Nanobody swaps at the YdgT interface

The target is the transcription modulator YdgT from Erwiniaceae: MSIHDYLLKFRKVNNLESLEKLFDHLNYTLTEDSEIILMYRAADHRRAELASGGRLFDPGCVPKTLWHYVV

The starting binder is a nanobody (VHH): QVQLVESGGGLVQAGGSLKVSCAASGRTDSIYFMAWFRQAPGKEREFVSGIIRNGRTFYADSVKGRFTISRDNTKNTVSLQMDSLKPEDTAVYYCAAAERVFYLYSRPEYYRYWGQGTQVTVSS

Modelled complex:
């Protein structure tokens, strides 16, 4: 799957608690390192979107200033 | 709050083995990812190894095949078995913990909780 495909999966949930449950499930089920990396990048992207109040950003377009709110 | 306490550091000959452990206490049910970092004199802290609650492990390239991380979720303890040690492995080893794991998990700023560190010295 692409990073965008994983991002669409994460966009089906709208709060951090539900996102982290889906993330944990994917960590349990995925076995290929290349897929895990894409999934992790998408999860971070969605965490930043939720921190912004739900604003959507295309892959690679998350403002750098939002990352400190994710941690 | 979570408190992390390292143990098991010491002096070892090159080619030898050592095991360091980290015990977590407090609100440990919120901890998803535990990791080891190390810092040699004059260098930045660097990621060594990490483990997710479900058992998935991560290793820095410099330690792959030599170090093994393990986690006992019932005791909230993470251990790092270090084999085939080299003088370059000499550092203070820090336990770190986070409530989430991020793509940039090798960066120290993503970890909320830190131990005091344990010295590992590998003599040639």
């Amino acid at each position: 799957m692409s990073i965008h495909d994983y991002l669409l999966k994460f966009r089906k949930v709208n709060n951090l608690e539900s996102l982290e449950k889906l993330f944990d499930h994917l960590n349990y089920t995925l076995t290929e390192d290349s897929e895990i990396i894409l999934m992790y990048r998408a999860a971070d992207h969605r965490r930043a979107e939720l921190a912004s109040g739900g604003r959507l950003f295309d892959p690679g377009c998350v403002p750098k200033t939002l990352w400190h709110y994710v941690v | 709050q979570v408190q992390l306490v390292e143990s098991g550091g010491g002096l070892v000959q090159a080619g030898g083995s050592l095991k360091v452990s980290c015990a977590a206490s407090g609100r440990t049910d919120s901890i998803y990812f535990m990791a080891w970092f190390r810092q040699a004199p004059g260098k930045e802290r660097e990621f060594v190894s990490g483990i997710i609650r479900n058992g998935r492990t991560f290793y820095a390239d410099s330690v792959k095949g030599r170090f093994t991380i393990s986690r006992d979720n019932t005791k909230n303890t993470v251990s790092l078995q270090m084999d085939s040690l080299k003088p370059e492995d000499t550092a203070v080893y820090y336990c770190a913990a986070a409530e989430r794991v991020f793509y940039l998990y090798s960066r120290p700023e993503y970890y909320r909780y830190w131990g005091q560190g344990t010295q590992v010295t590998v003599s040639s």

The site is mostly helical. Binder CDR1 meets target F23, D24 and N27, while CDR2 reaches target N27, L30, I36 and Y40. CDR3 covers target E20, F23, the stretch from I37 to R47, and the C-terminal V70 and V71. Numbering is sequential along each chain, with no antibody scheme, and every swap is in the binder. All structures and outcomes here come from computation, not experiment.

1. The swaps are Y to Q at position 32 and R to I at position 100. Y32 lies against target F23 and hydrogen-bonds to D24 and N27; R100 touches target E20 and bonds to the V70 backbone. As modeled, the pair appears to impair binding severely. No reliable pose emerges, so contacts cannot show which loss matters more.

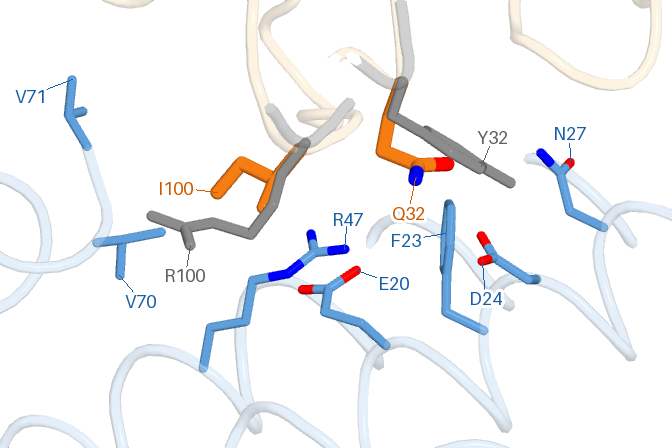
Swaps at binder positions 32 and 100 near target E20, F23, D24 and N27, with old side chains gray, new ones orange and target residues blue. Throughout, dashed lines are the polar contacts of just the one model drawn; the text goes by what most predictions agree on, which may be fewer bonds.

2. Y to P at position 32 and Y to P at position 110 replace rings that touch target F23, D24 and N27, and target V71, respectively. The variant is predicted to perform worse than the best design so far. Its placement is uncertain; proline may distort the loops as well as removing aromatic surface.

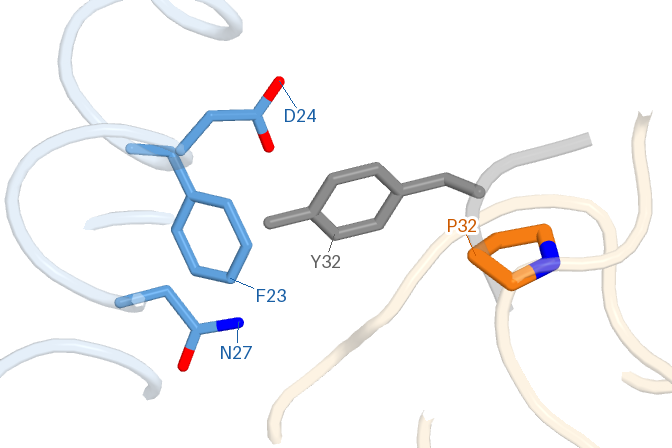
Y to P at binder position 32, beside target F23, D24 and N27.

3. This variant has F to W at position 58, F to Y at 102 and Y to L at 103. F58 touches target Y40; F102, target D44, R47 and V70; and Y103, target I37, Y40 and R41. Carrying these swaps, the binder is about unchanged in predicted binding, and they are not kept. W58 still meets target Y40, and Y102 adds a hydrogen bond to the target V70 backbone. L103 loses target I37 but keeps its backbone bond to target D44. Most packing survives, which may explain the tolerance.

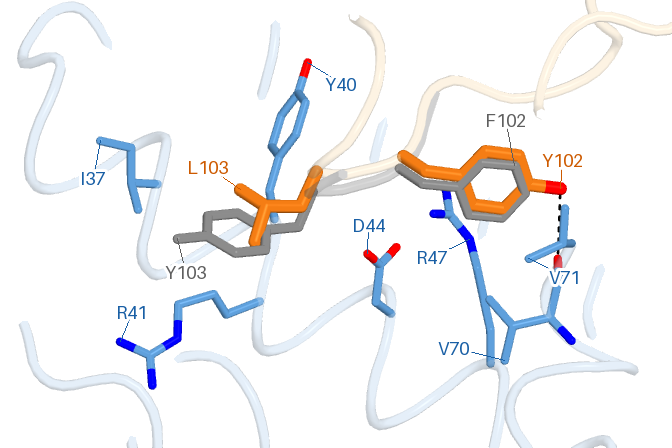
Swaps at binder positions 102 and 103, with target I37, Y40, D44 and V70.

4. Y to K at position 32 and F to Q at position 58 remove the rings resting on target F23 and Y40, respectively. Incorporating them is expected to reduce affinity. The complex has no dependable pose; flexible polar chains may be poor substitutes for flat rings here.

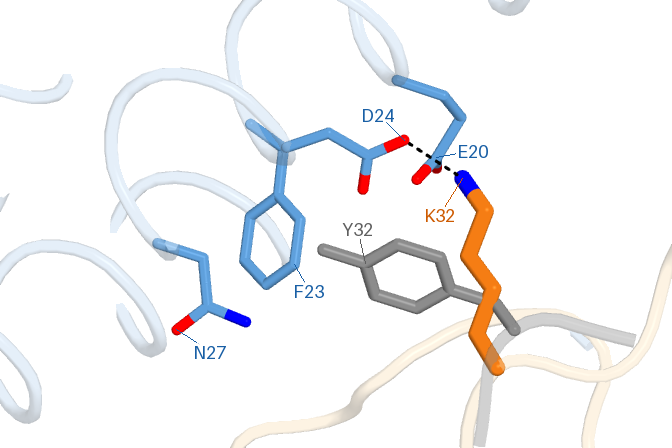
Y to K at binder position 32, with target E20, F23, D24 and N27.

5. Y to F at position 105 and S to T at position 106 alter residues with no steady target contact. They appear inconsequential for predicted binding and are dropped. F105 settles against target Y40 while T106 makes no lasting contact; both swaps are chemically mild.

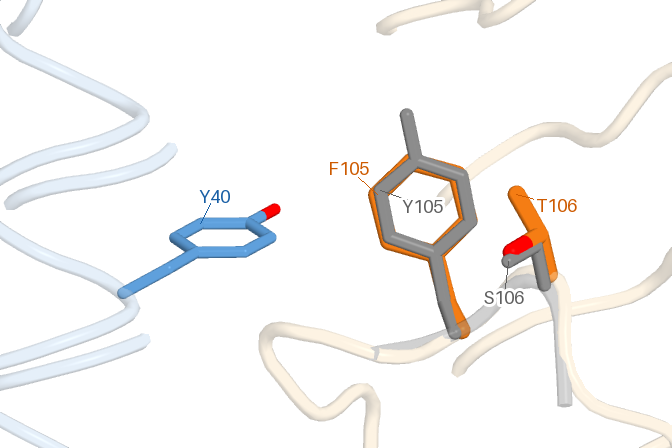
Swaps at binder positions 105 and 106, with target Y40.

6. The swaps are F to I at position 58, R to T at 100 and Y to W at 110, whose old side chains touch target Y40, E20 and V71, respectively. The computed verdict is essentially no change, so the starting design stays. I58 loses target Y40, T100 hydrogen-bonds to target E20 and R47, and W110 keeps target V71. New polar bonds and less positive charge beside target R47 may offset the lost packing.

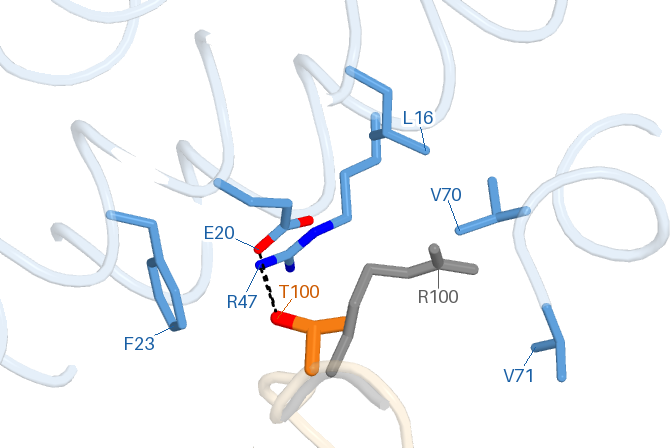
R to T at binder position 100, with target E20, R47 and V70.

7. R to I at position 100 comes with E to Y at 109 and Y to W at 110. R100 spans target E20 and V70, while E109 grazes target V71 and Y110 rests on it. In the model, this combination appears to impair binding greatly. No trustworthy pose results. Both variants with I100 fare badly, whereas T100 is tolerated alongside W110, suggesting that this charged patch needs a polar partner.

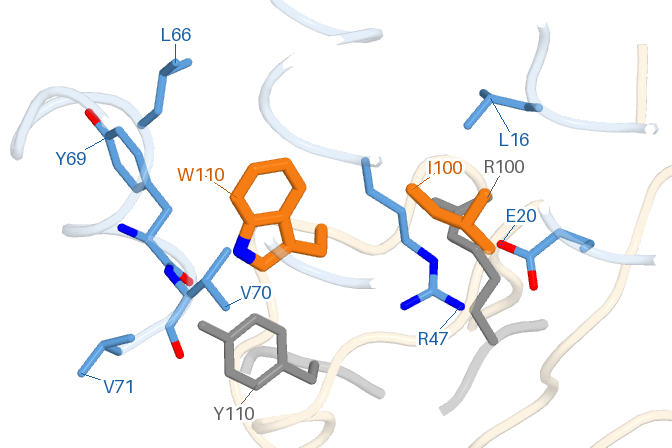
Swaps at binder positions 100 and 110, with target E20, R47, V70 and V71.

8. E to R at position 99 and R to L at position 112 change residues that make no lasting target contact. The variant is predicted to outperform the best design so far and takes its place. R99 hydrogen-bonds to the backbone of target V71 and L112 packs against that valine, although binder F102 loses target R47. A positive charge and a hydrophobic side chain plausibly suit a chain-ending valine, with its carboxylate and methyl groups.

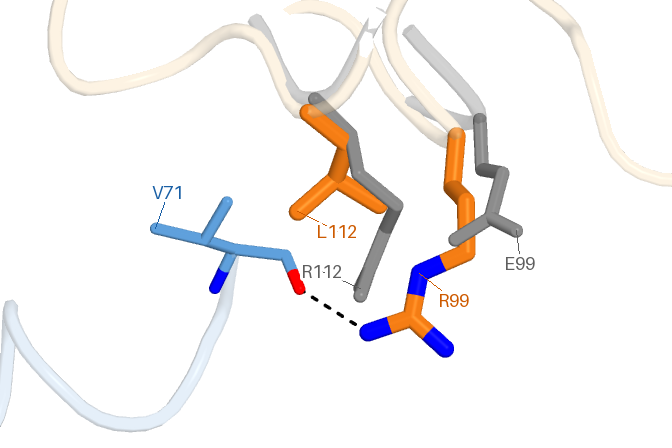
Swaps at binder positions 99 and 112, around target V71.

9. This variant has R to K at position 100, L to R at 104 and Y to M at 110. R100 now forms a salt bridge with target E20 and bonds to the V70 and V71 backbone; L104 grazes target D44, and Y110 target V71. With these swaps, predicted binding is impaired. M110 packs against target V71, but K100 only touches target E20, binder R99 and L112 lose target V71, and binder I52 loses target N27. Lysine probably cannot reproduce the bonding of arginine's forked tip.

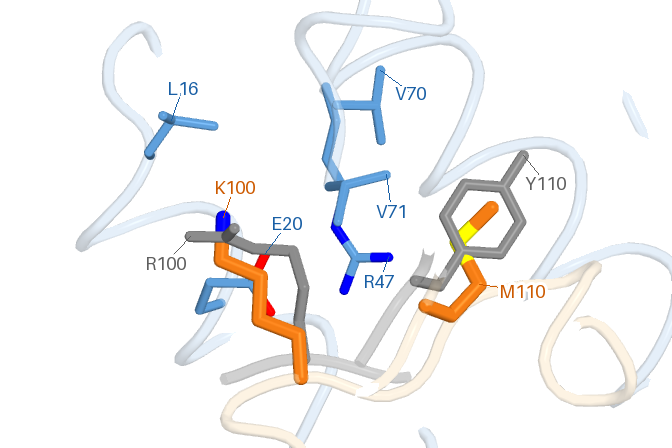
Swaps at binder positions 100 and 110, near target E20, R47 and V71.

10. L to G at position 104 and L to R at position 112 replace one leucine that brushes target D44 and another that rests on target V71. Incorporating both is expected to lower affinity. Position 112 loses its contact, and binder R99 loses its bond to target V71. L112 may hold the target's end in place for R99, though glycine could also loosen the loop.

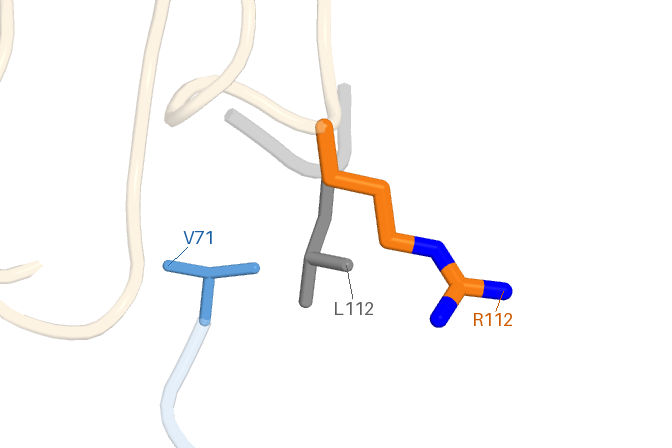
L to R at binder position 112, with target V71.

11. The swaps are F to H at position 58, which lies against target Y40, and L to E at 104, which grazes target D44. They appear beneficial to predicted binding and are carried forward. H58 keeps the packing and adds a hydrogen bond to target Y40, while E104 stays peripheral. Binder N54 gains bonds to target D24 and binder R56 packs against target N27, though binder Y32 loses its bond there. A ring that also hydrogen-bonds may suit the target tyrosine, but neither swap is tested alone.

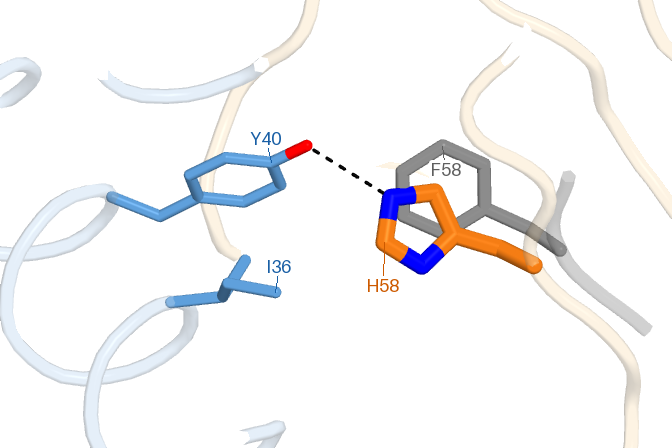
F to H at binder position 58, with target I36 and Y40.

12. This variant has F to L at position 33, I to T at 52 and A to G at 98. Only I52 has a steady contact, with target N27. The computed verdict is improvement, making this the best design so far. T52 only skims target N27, and L33 and G98 make no steady contact. However, binder Y32 regains its bond to target N27 and binder N54 reaches target Y28, so smaller side chains may let neighboring residues settle closer.

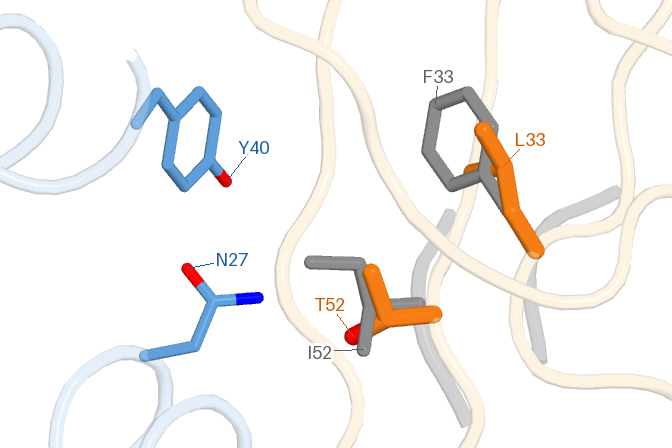
Swaps at binder positions 33 and 52, with target N27 and Y40.

13. The swaps are Y to R at position 32, R to V at 56 and F to Y at 102. Y32 holds target F23, D24 and N27; R56 bonds to the target backbone at N27 and L30; F102 touches target D44, V70 and V71. Modeled together, they appear to impair binding severely. R32 forms a salt bridge with target D24 but loses F23 and N27, and V56 loses the backbone bonds and target I36. Y102 bonds to target V70 as in variant 3, so the other swaps are likelier causes.

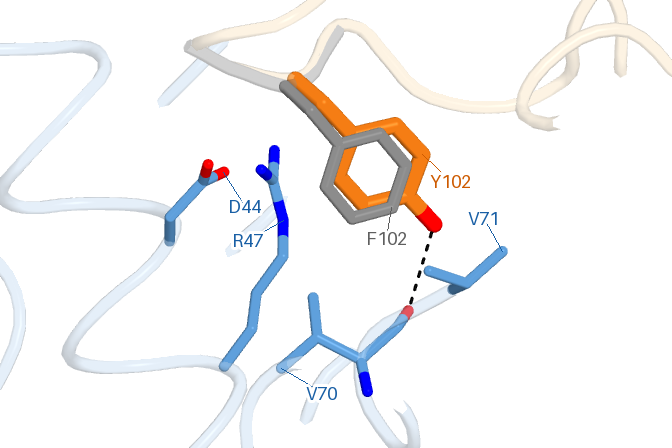
F to Y at binder position 102, with target D44, R47, V70 and V71.

14. Y to M at position 32 and Y to I at position 103 replace the rings on target F23 and D24 and on target I37, Y40 and R41. The variant is predicted to perform far worse than the best design so far. I103 keeps the old contacts, but M32 hardly reaches target D24, and binder N54 loses a bond to that aspartate. The missing ring and hydroxyl of Y32 are the likely explanation.

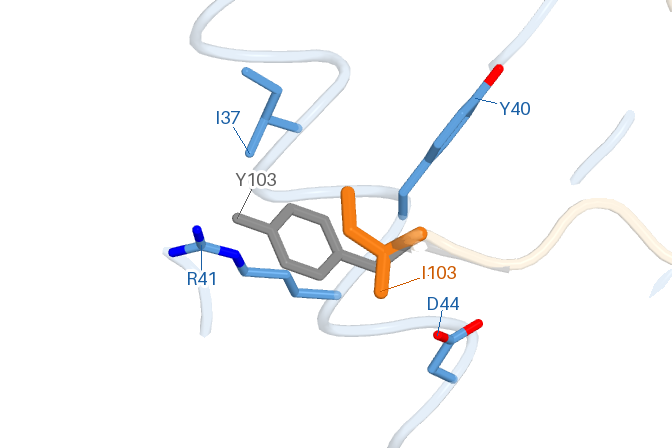
Y to I at binder position 103, with target I37, Y40, R41 and D44.

15. This variant has V to I at position 101, E to H at 109 and L to F at 112. V101 touches target F23 and Y40; E109 grazes target V71, where L112 packs. Predicted binding is about unchanged, and the swaps are not kept. Each new residue retains its predecessor's contacts, while binder R100 gives up its bond to target V70 and replaces binder R99 at the target V71 backbone. Positions 101 and 112 seem to accept somewhat larger hydrophobic groups.

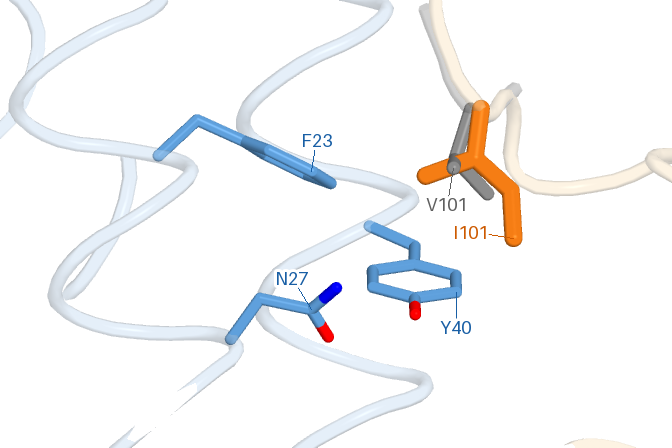
V to I at binder position 101, with target F23, N27 and Y40.

16. G to A at position 98 and S to T at position 106 involve residues without a steady target contact. Incorporating them is expected to leave affinity much the same, and neither is kept. The new residues also stay out of the interface, hinting that G98 is not essential to the gain in variant 12.

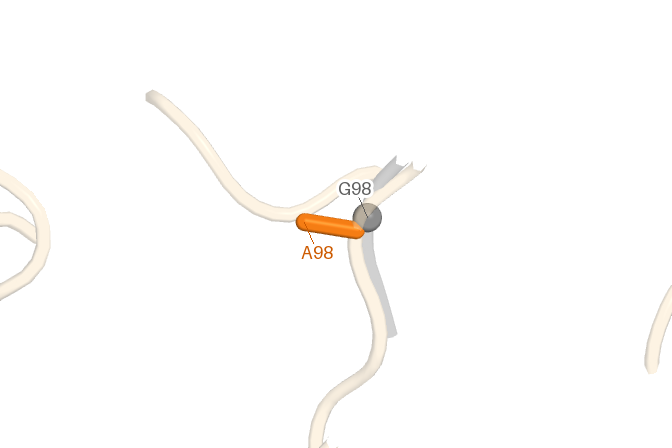
G to A at binder position 98, with no target residue near enough to draw.

The best design overall is variant 12, which includes the swaps of variants 8 and 11. Its interface is modeled with confidence, and it is predicted to bind far better than the start.

Its sequence is: QVQLVESGGGLVQAGGSLKVSCAASGRTDSIYLMAWFRQAPGKEREFVSGITRNGRTHYADSVKGRFTISRDNTKNTVSLQMDSLKPEDTAVYYCAAGRRVFYEYSRPEYYLYWGQGTQVTVSS

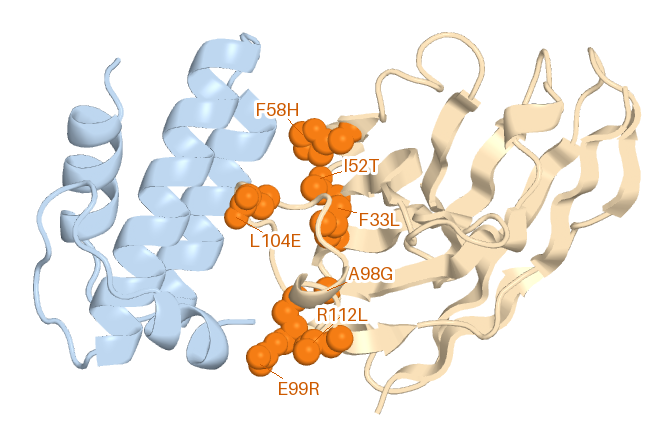
The whole final complex, with the target pale blue, the binder pale orange and side chains that differ from the start as orange spheres.

Around target F23, D24 and N27, the predictions favor tyrosine at binder position 32, which both packs and hydrogen-bonds. Nearby they favor hydrogen-bond donors: binder N54 for target D24, and binder R56 for the target backbone at N27 and L30. Target Y40 appears to suit a polar ring such as binder H58, with packing from binder V101, Y103 and Y105. Binder positions 101 and 103 bond through their backbones to target R47 and D44, which may be why they tolerate other hydrophobic side chains.

At the target's C-terminus, the predictions favor binder R99 together with a hydrophobic residue at 112 and aromatic rings at 102 and 110. Binder position 100, between target E20 and R47, appears to need a hydrogen-bonding side chain, arginine or possibly threonine.

The swaps to avoid are replacement of binder Y32, valine at 56, isoleucine or lysine at 100, and a return to arginine at 112. Every variant combines swaps, so each of these single-position preferences is an inference.